Recognition of precorrin-8X methylmutase by a nanobody

An aspartate stands on a short loop of bacterial precorrin-8X methylmutase, an enzyme of vitamin B12 biosynthesis, with an accessible strand on one side and a helix on the other. The surface around it is the target of a 123-residue nanobody. All structures and outcomes described here are computed rather than measured, and real binding may differ.

Target sequence: METIRWNMSPAEIEQESFRRIEAECDLHRTLSAPHWRVARRLIHTTADMHIADTLVFRHDPVSAGLAALRRKAPIFCDSQMLRSGLSLPKLRMLHPGYGPEDLHCYITDPDVVERARAEGHTRALCSAEKARPLLDGGIVLIGNAPLALARIARYILEEGVRPALVVGMPVGFVNVVESKELLGRCPVPQIVLEGRRGGSALAVTTLHAVMESA

Starting binder: QVQLQESGGGLVQPGGSLRLSCAASGFTFSDDTMSWVRQAPGEGREWVSDISSIGDFTFYADSVKGRFTIARDNVKNTLYLLMDSLKSDDTAVYYCARLDSLEIYVKGPKIHWGQGTQVTVSS

Predicted complex (target, then binder):
Amino acid sequence: METIRWNMSPAEIEQESFRRIEAECDLHRTLSAPHWRVARRLIHTTADMHIADTLVFRHDPVSAGLAALRRKAPIFCDSQMLRSGLSLPKLRMLHPGYGPEDLHCYITDPDVVERARAEGHTRALCSAEKARPLLDGGIVLIGNAPLALARIARYILEEGVRPALVVGMPVGFVNVVESKELLGRCPVPQIVLEGRRGGSALAVTTLHAVMESA
Amino acid sequence: QVQLQESGGGLVQPGGSLRLSCAASGFTFSDDTMSWVRQAPGEGREWVSDISSIGDFTFYADSVKGRFTIARDNVKNTLYLLMDSLKSDDTAVYYCARLDSLEIYVKGPKIHWGQGTQVTVSS
Repeated sequence: METIRWNMSPAEIEQESFRRIEAECDLHRTLSAPHWRVARRLIHTTADMHIADTLVFRHDPVSAGLAALRRKAPIFCDSQMLRSGLSLPKLRMLHPGYGPEDLHCYITDPDVVERARAEGHTRALCSAEKARPLLDGGIVLIGNAPLALARIARYILEEGVRPALVVGMPVGFVNVVESKELLGRCPVPQIVLEGRRGGSALAVTTLHAVMESA
Repeated sequence: QVQLQESGGGLVQPGGSLRLSCAASGFTFSDDTMSWVRQAPGEGREWVSDISSIGDFTFYADSVKGRFTIARDNVKNTLYLLMDSLKSDDTAVYYCARLDSLEIYVKGPKIHWGQGTQVTVSS
């Protein structure tokens, strides 16, 4: 007998997914809803019940992120995939003035590409340096590049830069764990997926889940 | 040492109202998210409501939304839960809970609990 349910809407699929996740664990009964909403979306996105085992929230990041979104804080994205995944309709529920100009990704900017070539650095590192004017009071989403995260963590530690929220979810084997550990020393609101796992989709999902607590 | 002491529970008829209080000491109350969690007889604990450190965001379980109001007074270090339109299903021990907002791991969060106050909704 075929058990595929061909006629479910996207919304129905999501609801059934959350129901099944909640049937497999009791965290939603005692974990505060804002934190659970982030965790369950990561589980939903990956179909991995253990992905949230390394999820950490430091310095009240859900409230800080919501406050920043209500002020139309600039949003820095380390990749175009991340920027493209952010929902302007959802952002506009927090602040009606959000537009594409508030979502910043510099990875393909000609000056960033040329600087990276000339200095022998990654485009992600140079992109993070171009983002410097946005960082105070801004939202930082890192889903790909550990050097972007590490550079921003150094701005926080050495120059007193204070983002409103950092989502630290770079993925990979090189510099990734180290960049997350460096971020963990920063006294700023943050949501981090510790270890080697991460990704642009997970960073998008995280910010969207924060918005759902509005 | 963190101390949380709930009060204001009691016996009330369906449709009635109660105000719970939680007196907090031993930490900087205004730095932390505070929660109400309840436990009905023979059940596991169930999250009820959160309030952010300065009170600018509040969150509610669907089962209580529209009926319960969480509030805090950061001068008096006191957390409140105003419960209206009470139902028999609201019968539980209500706990004040502090989440250490410096660092919250989803698996194994550090939570400080009060002793609880009994709410009984019965005709």

Numbering is sequential along each chain and follows no antibody scheme. At the start, the binder's third variable loop, CDR3, lies along the target's strand and forms backbone hydrogen bonds with Leu55, Phe57 and His59. From CDR2, the binder's own Phe57 and Phe59 rest against the neighbouring helix, while its framework Trp47 meets the target between Arg29 and Ala33. Each mutant is made from and compared with the best design so far, called the parent.

1. The binder takes three mutations: phenylalanine 57 to leucine, phenylalanine 59 to tyrosine and lysine 107 to glycine. In the parent, Phe57 covers target Ser63, Leu66, Ala67 and Arg70, Phe59 lies against target Pro34, Leu66 and Ser213, and Lys107 forms a salt bridge with target Asp53. Carrying these mutations, the nanobody is predicted to be a far weaker binder than the parent, which is kept. No reliable pose emerges. Both ends of the interface change at once, so the loss cannot be assigned to one mutation.

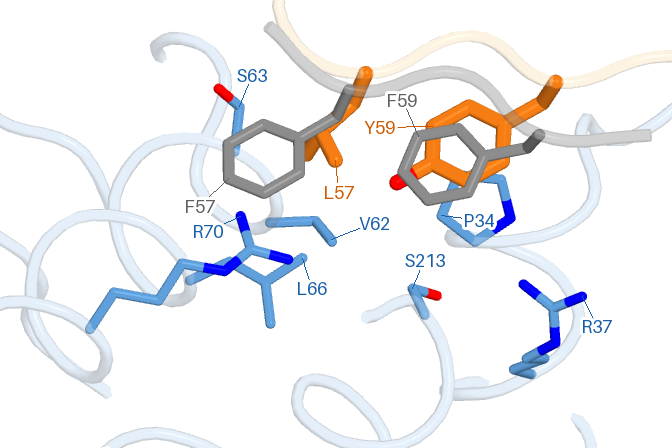
Phenylalanine 57 to leucine and phenylalanine 59 to tyrosine, with old side chains gray, new ones orange and target residues, including Pro34, Leu66 and Arg70, blue. These views use one predicted model apiece and draw its polar contacts as dashes; some don't hold up in repeat predictions, and the text doesn't count them.

2. Aspartate 100 to asparagine removes a charge from a CDR3 residue that has no lasting contact with the target. According to the prediction, the mutation makes the binder no better or worse at holding the target, and the parent stays. Asn100 also finds no partner, which probably explains the indifference.

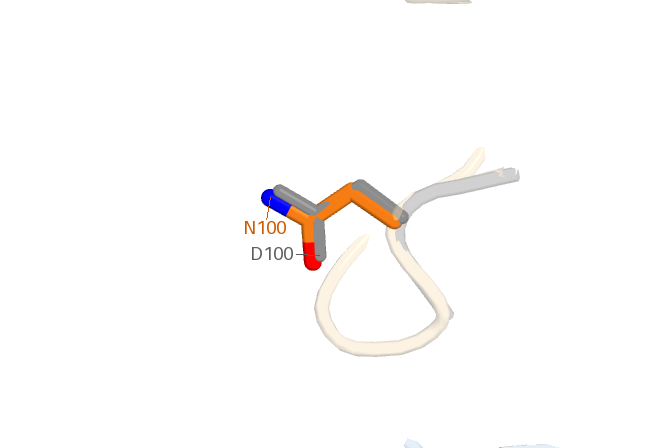
Aspartate 100 to asparagine, with no target residue near enough to draw.

3. This mutant combines serine 101 to threonine, leucine 102 to glutamate and tyrosine 105 to lysine. Ser101 and Leu102 pair through their backbones with target His59, while Tyr105 touches target Val56 and hydrogen-bonds to Glu194. Predicted binding by the mutant resembles that of the parent, which is retained. Thr101 reaches target Asp60 and Glu102 adds a hydrogen bond to His59, but Lys105 keeps only the Val56 contact. Gains and losses may cancel.

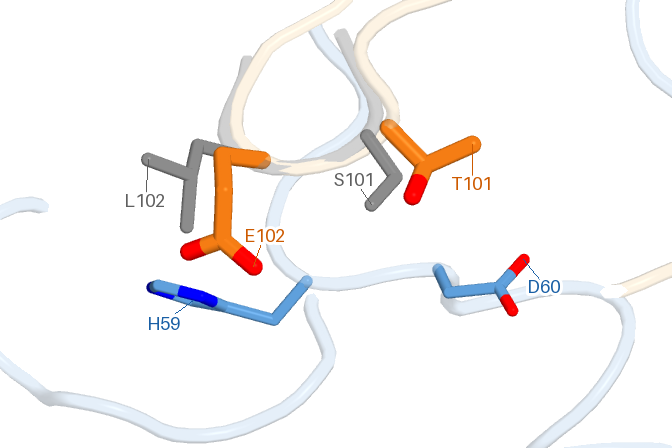
Serine 101 to threonine and leucine 102 to glutamate, beside target His59 and Asp60.

4. Phenylalanine 57 to aspartate and lysine 107 to asparagine replace the ring on the target helix and the charge paired with target Asp53. The model indicates greatly impaired binding, and neither mutation is kept. The mutant cannot be placed with confidence. A carboxylate probably suits the nonpolar surface of target Leu66 and Ala67 poorly, although removal of the lysine could also account for the result.

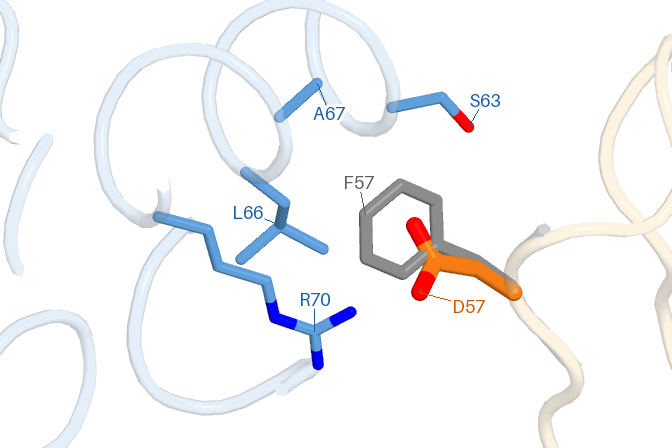
Phenylalanine 57 to aspartate, laid onto the parent's pose near target Ser63, Leu66, Ala67 and Arg70.

5. Lysine 107 to alanine, made alone, trims the side chain that rests on target Asp53 and pairs with its charge. Versus the parent, this mutant is expected to bind far worse, so the lysine stays. Again there is no dependable pose. The salt bridge may fasten this end of CDR3, and its loss could be enough to explain mutants 1 and 4.

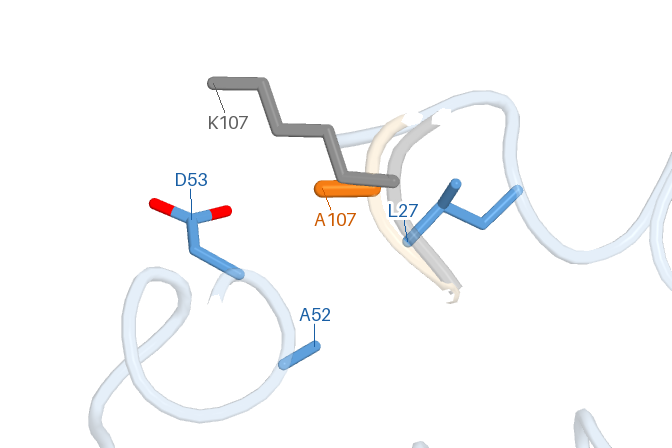
Lysine 107 to alanine, with target Leu27, Ala52 and Asp53.

6. Threonine 33 to arginine in CDR1 accompanies isoleucine 104 to valine in CDR3. Thr33 only grazes target Asp60, and Ile104 pairs with the backbone of target Phe57. For this mutant, the predicted strength of binding grows, and it becomes the parent. Arg33 forms a salt bridge with target Asp60 and a hydrogen bond with Ser63. Val104 keeps the backbone pairing and settles against target His35. Either the new charge pair or the fit of a smaller, strand-favoring side chain could be responsible.

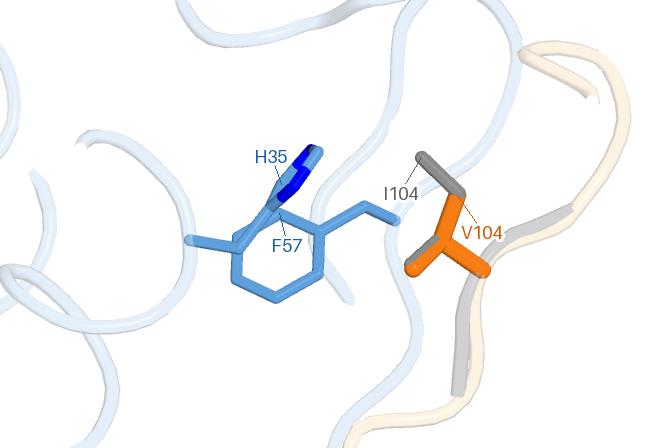
Isoleucine 104 to valine, with target His35 and Phe57.

7. Phenylalanine 57 to tyrosine adds a hydroxyl to the binder ring that covers target Ser63, Leu66, Ala67 and Arg70. Carrying it, the nanobody is predicted to be a weaker binder than the parent, and phenylalanine is retained. Tyr57 keeps those contacts and even hydrogen-bonds to the backbone of target Ala67, so the contacts do not explain the loss. Taking the hydroxyl out of water may cost more than that bond repays.

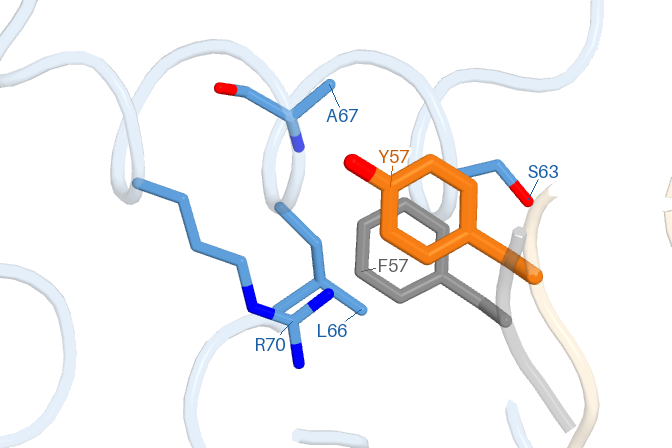
Phenylalanine 57 to tyrosine, against target Ser63, Leu66, Ala67 and Arg70.

8. The mutations are serine 101 to threonine, valine 104 to isoleucine and isoleucine 111 to leucine. Ser101 pairs with target His59, Val104 meets target His35 and Phe57, and Ile111 brushes target Thr30. According to the prediction, the set makes the binder worse at holding the target, and it is dropped. Thr101 gains contact with target Asp60, but Ile104 loses His35 and Leu111 has no stable partner. This fits a preference for valine at 104 without isolating it.

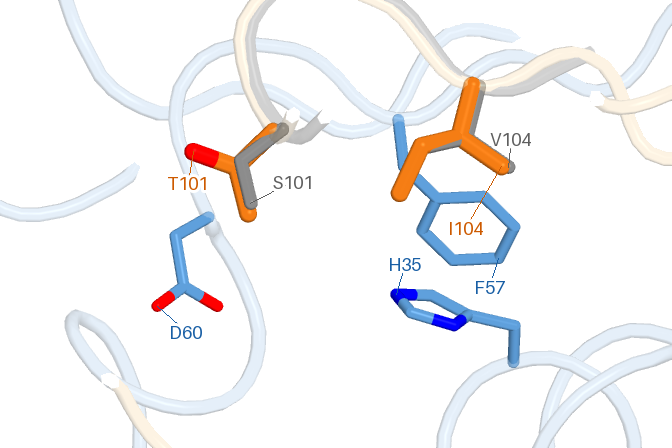
Valine 104 to isoleucine and serine 101 to threonine, with target His35, Phe57 and Asp60.

9. Serine 52 to leucine enlarges a CDR2 residue in light contact with target Asp60 and Ser63. Computed binding by the mutant trails far behind that of the parent, which stands. No trustworthy pose is found. One plausible reading is that leucine is too bulky and too nonpolar for the space beside these polar residues.

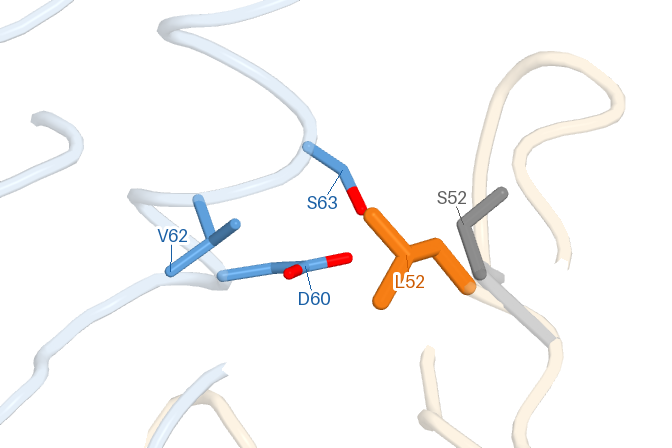
Serine 52 to leucine, laid onto the parent's pose near target Asp60, Val62 and Ser63.

10. Leucine 99 to glutamate alters a CDR3 residue that only skims target Ser32 and His35. The model indicates improved binding, and the mutant becomes the parent. Glu99 hydrogen-bonds to both residues, and binder Ile111 now rests on target Thr30. A carboxylate probably complements the hydroxyl and imidazole groups here better than a hydrocarbon does.

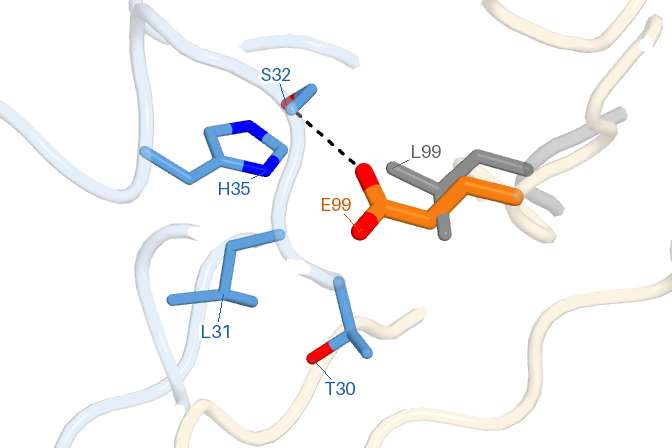
Leucine 99 to glutamate, with target Thr30, Leu31, Ser32 and His35.

11. Serine 101 to threonine and leucine 102 to glutamate now come with tyrosine 105 to threonine. In the parent, the first two positions pair with target His59, and Tyr105 touches target Val56 and Glu194. Versus the parent, the mutant is expected to bind better, and all three mutations are carried forward. Thr101 lies against target His59 and Asp60, Glu102 makes only glancing contacts, and Thr105 keeps target Val56. Elsewhere, binder Glu43 gains a salt bridge with target Arg29, while Glu99 loses its hydrogen bonds. Threonine at 105 may suit the extended backbone better than the lysine of mutant 3, but the two parents also differ.

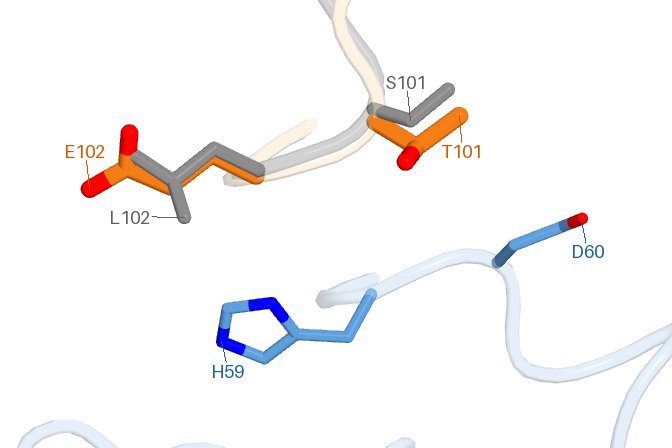
Serine 101 to threonine and leucine 102 to glutamate, near target His59 and Asp60.

12. Arginine 33 to valine is paired with glycine 108 to asparagine. Arg33 forms a salt bridge with target Asp60, and Gly108 just reaches target Thr30. For this mutant, the predicted strength of binding shrinks sharply, and the parent is kept. Val33 still touches Asp60 without the charge pairing, and Asn108 has no steady partner. The effects are not separated, but CDR3 may need the backbone freedom of glycine next to Lys107.

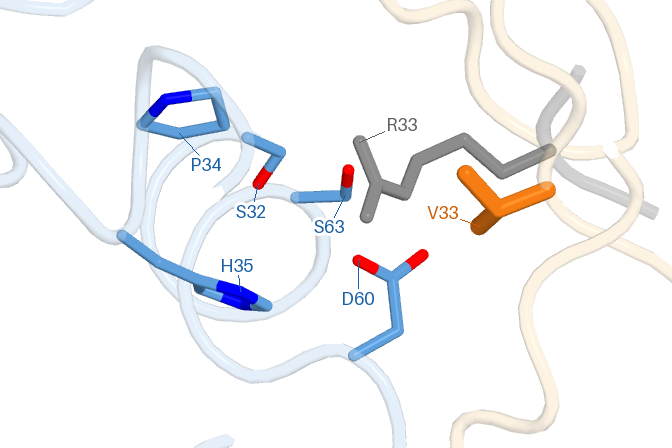
Arginine 33 to valine, with target Ser32, Pro34, His35, Asp60 and Ser63.

13. This mutant has aspartate 50 to glutamate, threonine 101 to arginine and valine 106 to isoleucine. Asp50 grazes target Ser32, Ala33 and Pro34, Thr101 meets target His59 and Asp60, and Val106 sits among target Leu27, Ala52 and Asp53. Carrying all three, the nanobody is predicted to be a far weaker binder than the parent, which remains. Glu50 and Arg101 hydrogen-bond to target Ser32, Arg101 forms a salt bridge with Asp60, and Ile106 keeps the valine's neighbours. These contacts leave the loss unexplained, though three larger side chains may crowd the interface.

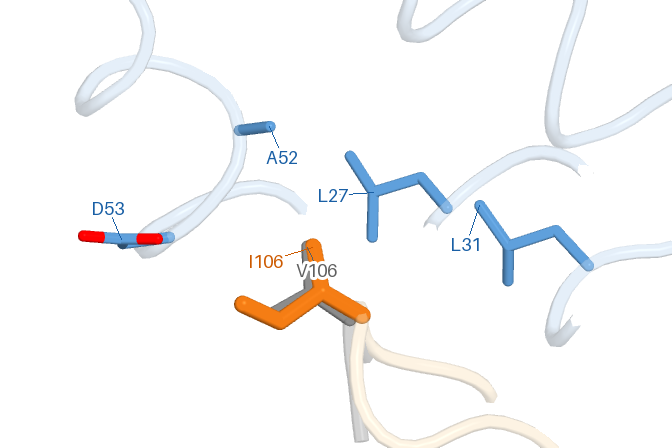
Valine 106 to isoleucine, among target Leu27, Leu31, Ala52 and Asp53.

14. Glutamate 102 to asparagine comes with valine 106 to leucine. Glu102 lightly touches target Phe57, Arg58 and His59, and Val106 rests on target Leu27, Ala52 and Asp53. According to the prediction, the pair makes the binder much worse at holding the target, and it is discarded. Asn102 keeps the same faint contacts, whereas Leu106 shifts to target Leu31, Ala39 and Ala52. Together with mutant 13, this suggests a recess sized for valine, though neither tests position 106 alone.

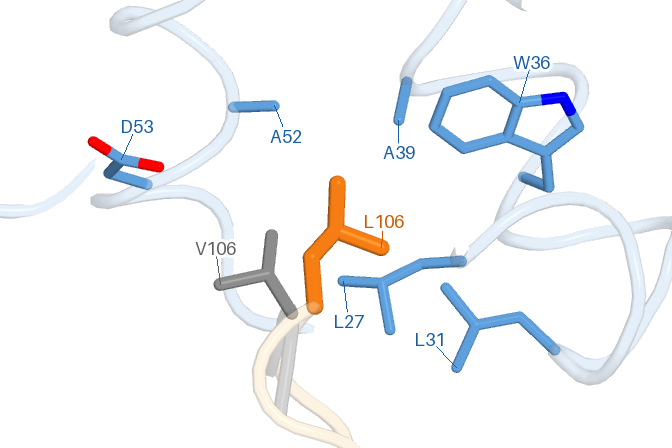
Valine 106 to leucine, among target Leu27, Leu31, Trp36, Ala39, Ala52 and Asp53.

15. Lysine 110 to phenylalanine changes a CDR3 residue with no stable target contact. Modelled binding by the mutant trails that of the parent, which is retained. Phe110 merely brushes target Thr30. Farther away, binder Phe59 leaves target Val62, and binder Asp62 loses a salt bridge with target Arg40. The local contacts offer no explanation, so the effect may be indirect.

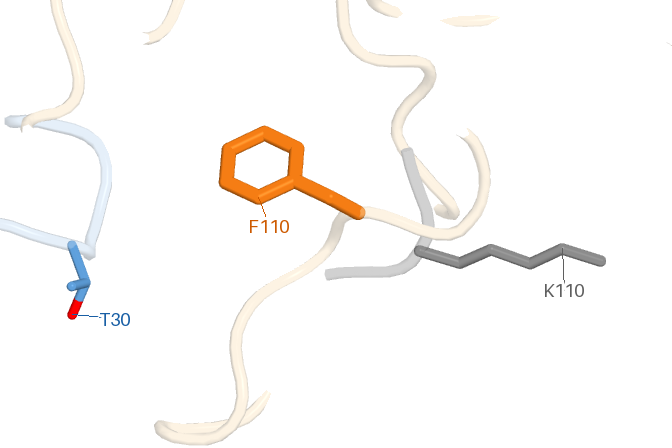
Lysine 110 to phenylalanine, near target Thr30.

16. Aspartate 31 to lysine joins arginine 33 to valine and lysine 110 to phenylalanine. Of the old residues, only Arg33 has a steady partner, target Asp60. The model indicates improved binding, and this mutant becomes the parent. Val33 touches Asp60, while Lys31 and Phe110 hold no lasting contact. Hydrogen bonds involving the backbone appear between binder Trp47 and target Arg29, and between binder Glu102 and target Arg58. Since Val33 and Phe110 each occur in an earlier losing mutant, Lys31 or the combination may adjust how the loops sit. The salt bridge from position 33 appears dispensable here.

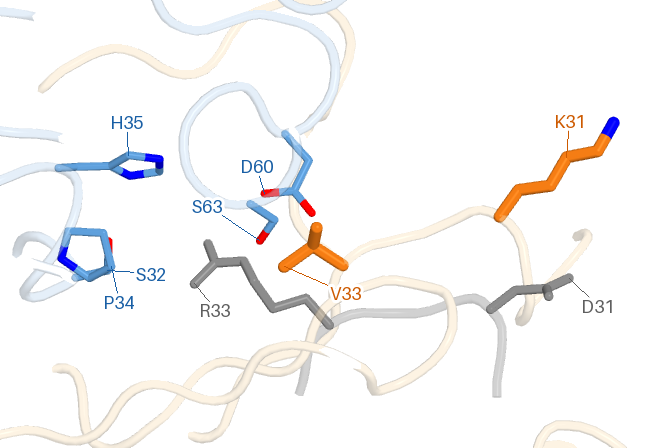
Arginine 33 to valine and aspartate 31 to lysine, with target Ser32, Pro34, His35, Asp60 and Ser63.

17. The mutations are serine 53 to glycine, glutamate 99 to arginine and phenylalanine 110 to tyrosine. Binder Ser53 grazes target Asp60, Glu99 lies near that same negative charge, and Phe110 has no steady partner. Versus the parent, the mutant is expected to bind far worse and is set aside. Arg99 rests on target His35 and hydrogen-bonds to it, Gly53 loses contact, and Tyr110 skims target Thr30. Binder Glu102 also loses its bond to target Arg58. The arginine's bulk or a looser CDR2 may outweigh any relief of charge repulsion.

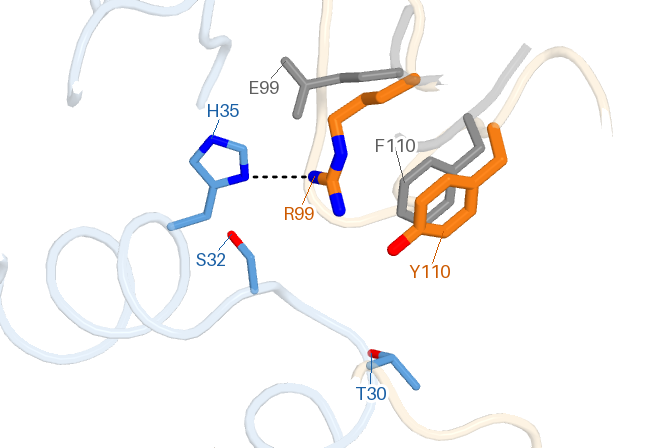
Glutamate 99 to arginine and phenylalanine 110 to tyrosine, with target Thr30, Ser32 and His35.

18. Threonine 105 to alanine shortens a side chain in light contact with target Leu31, Leu55 and Val56. For this mutant, the predicted strength of binding shrinks, and threonine stays. Ala105 only grazes Leu55, and the bond from binder Glu102 to target Arg58 disappears. The branched threonine may help hold CDR3 in the extended shape that strand pairing requires.

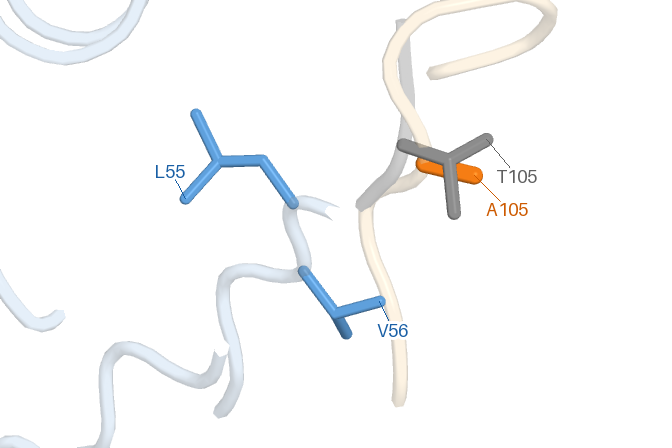
Threonine 105 to alanine, beside target Leu55 and Val56.

The best design overall is mutant 16, which has a confidently modelled interface and is predicted to bind far better than the start. It differs from the starting binder by Lys31, Val33, Glu99, Thr101, Glu102, Val104, Thr105 and Phe110.

Final binder: QVQLQESGGGLVQPGGSLRLSCAASGFTFSKDVMSWVRQAPGEGREWVSDISSIGDFTFYADSVKGRFTIARDNVKNTLYLLMDSLKSDDTAVYYCAREDTEEVTVKGPFIHWGQGTQVTVSS

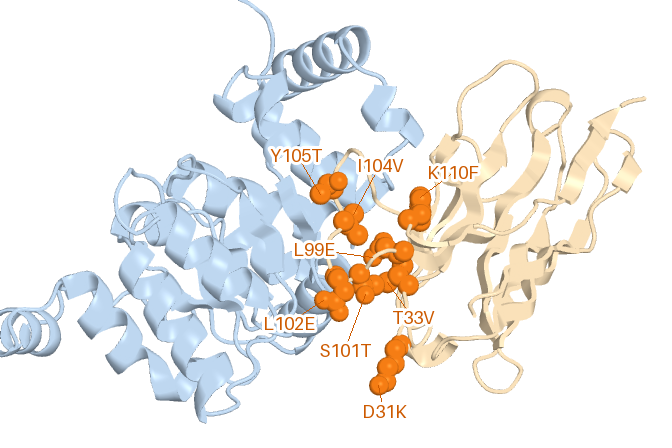
The whole final complex, with the target pale blue, the binder pale orange and side chains that differ from the start as orange spheres.

For this target, the predictions favor a CDR3 that runs along the exposed strand, with backbone bonds from binder positions 101 and 104 to target His59 and Phe57. Compact, branched side chains appear to suit this stretch: threonine at 101 and 105, valine at 104 against target His35, and valine at 106 among target Leu27, Leu31 and Ala52. Aromatic residues carry the rest of the interface, with binder Phe57 and Phe59 around target Leu66 and binder Trp47 over target Leu31, Ser32 and Ala33.

Among charged residues, the favored design pairs its Glu103 with target Arg58 and its Glu43 with target Arg29. It retains Lys107, the partner of target Asp53 in the starting pose, and has glutamate in place of leucine at 99. Target Asp60 does not seem to need a countercharge at binder position 33.

The predictions argue most directly against removing Lys107, placing leucine at 52, adding a hydroxyl to the binder's Phe57 or trimming Thr105 to alanine. On the less certain evidence of combined mutations, they also disfavor enlarging Val106, replacing Gly108 and putting arginine at 99 or 101. At this site, an added hydrogen bond or salt bridge is no assurance of stronger predicted binding.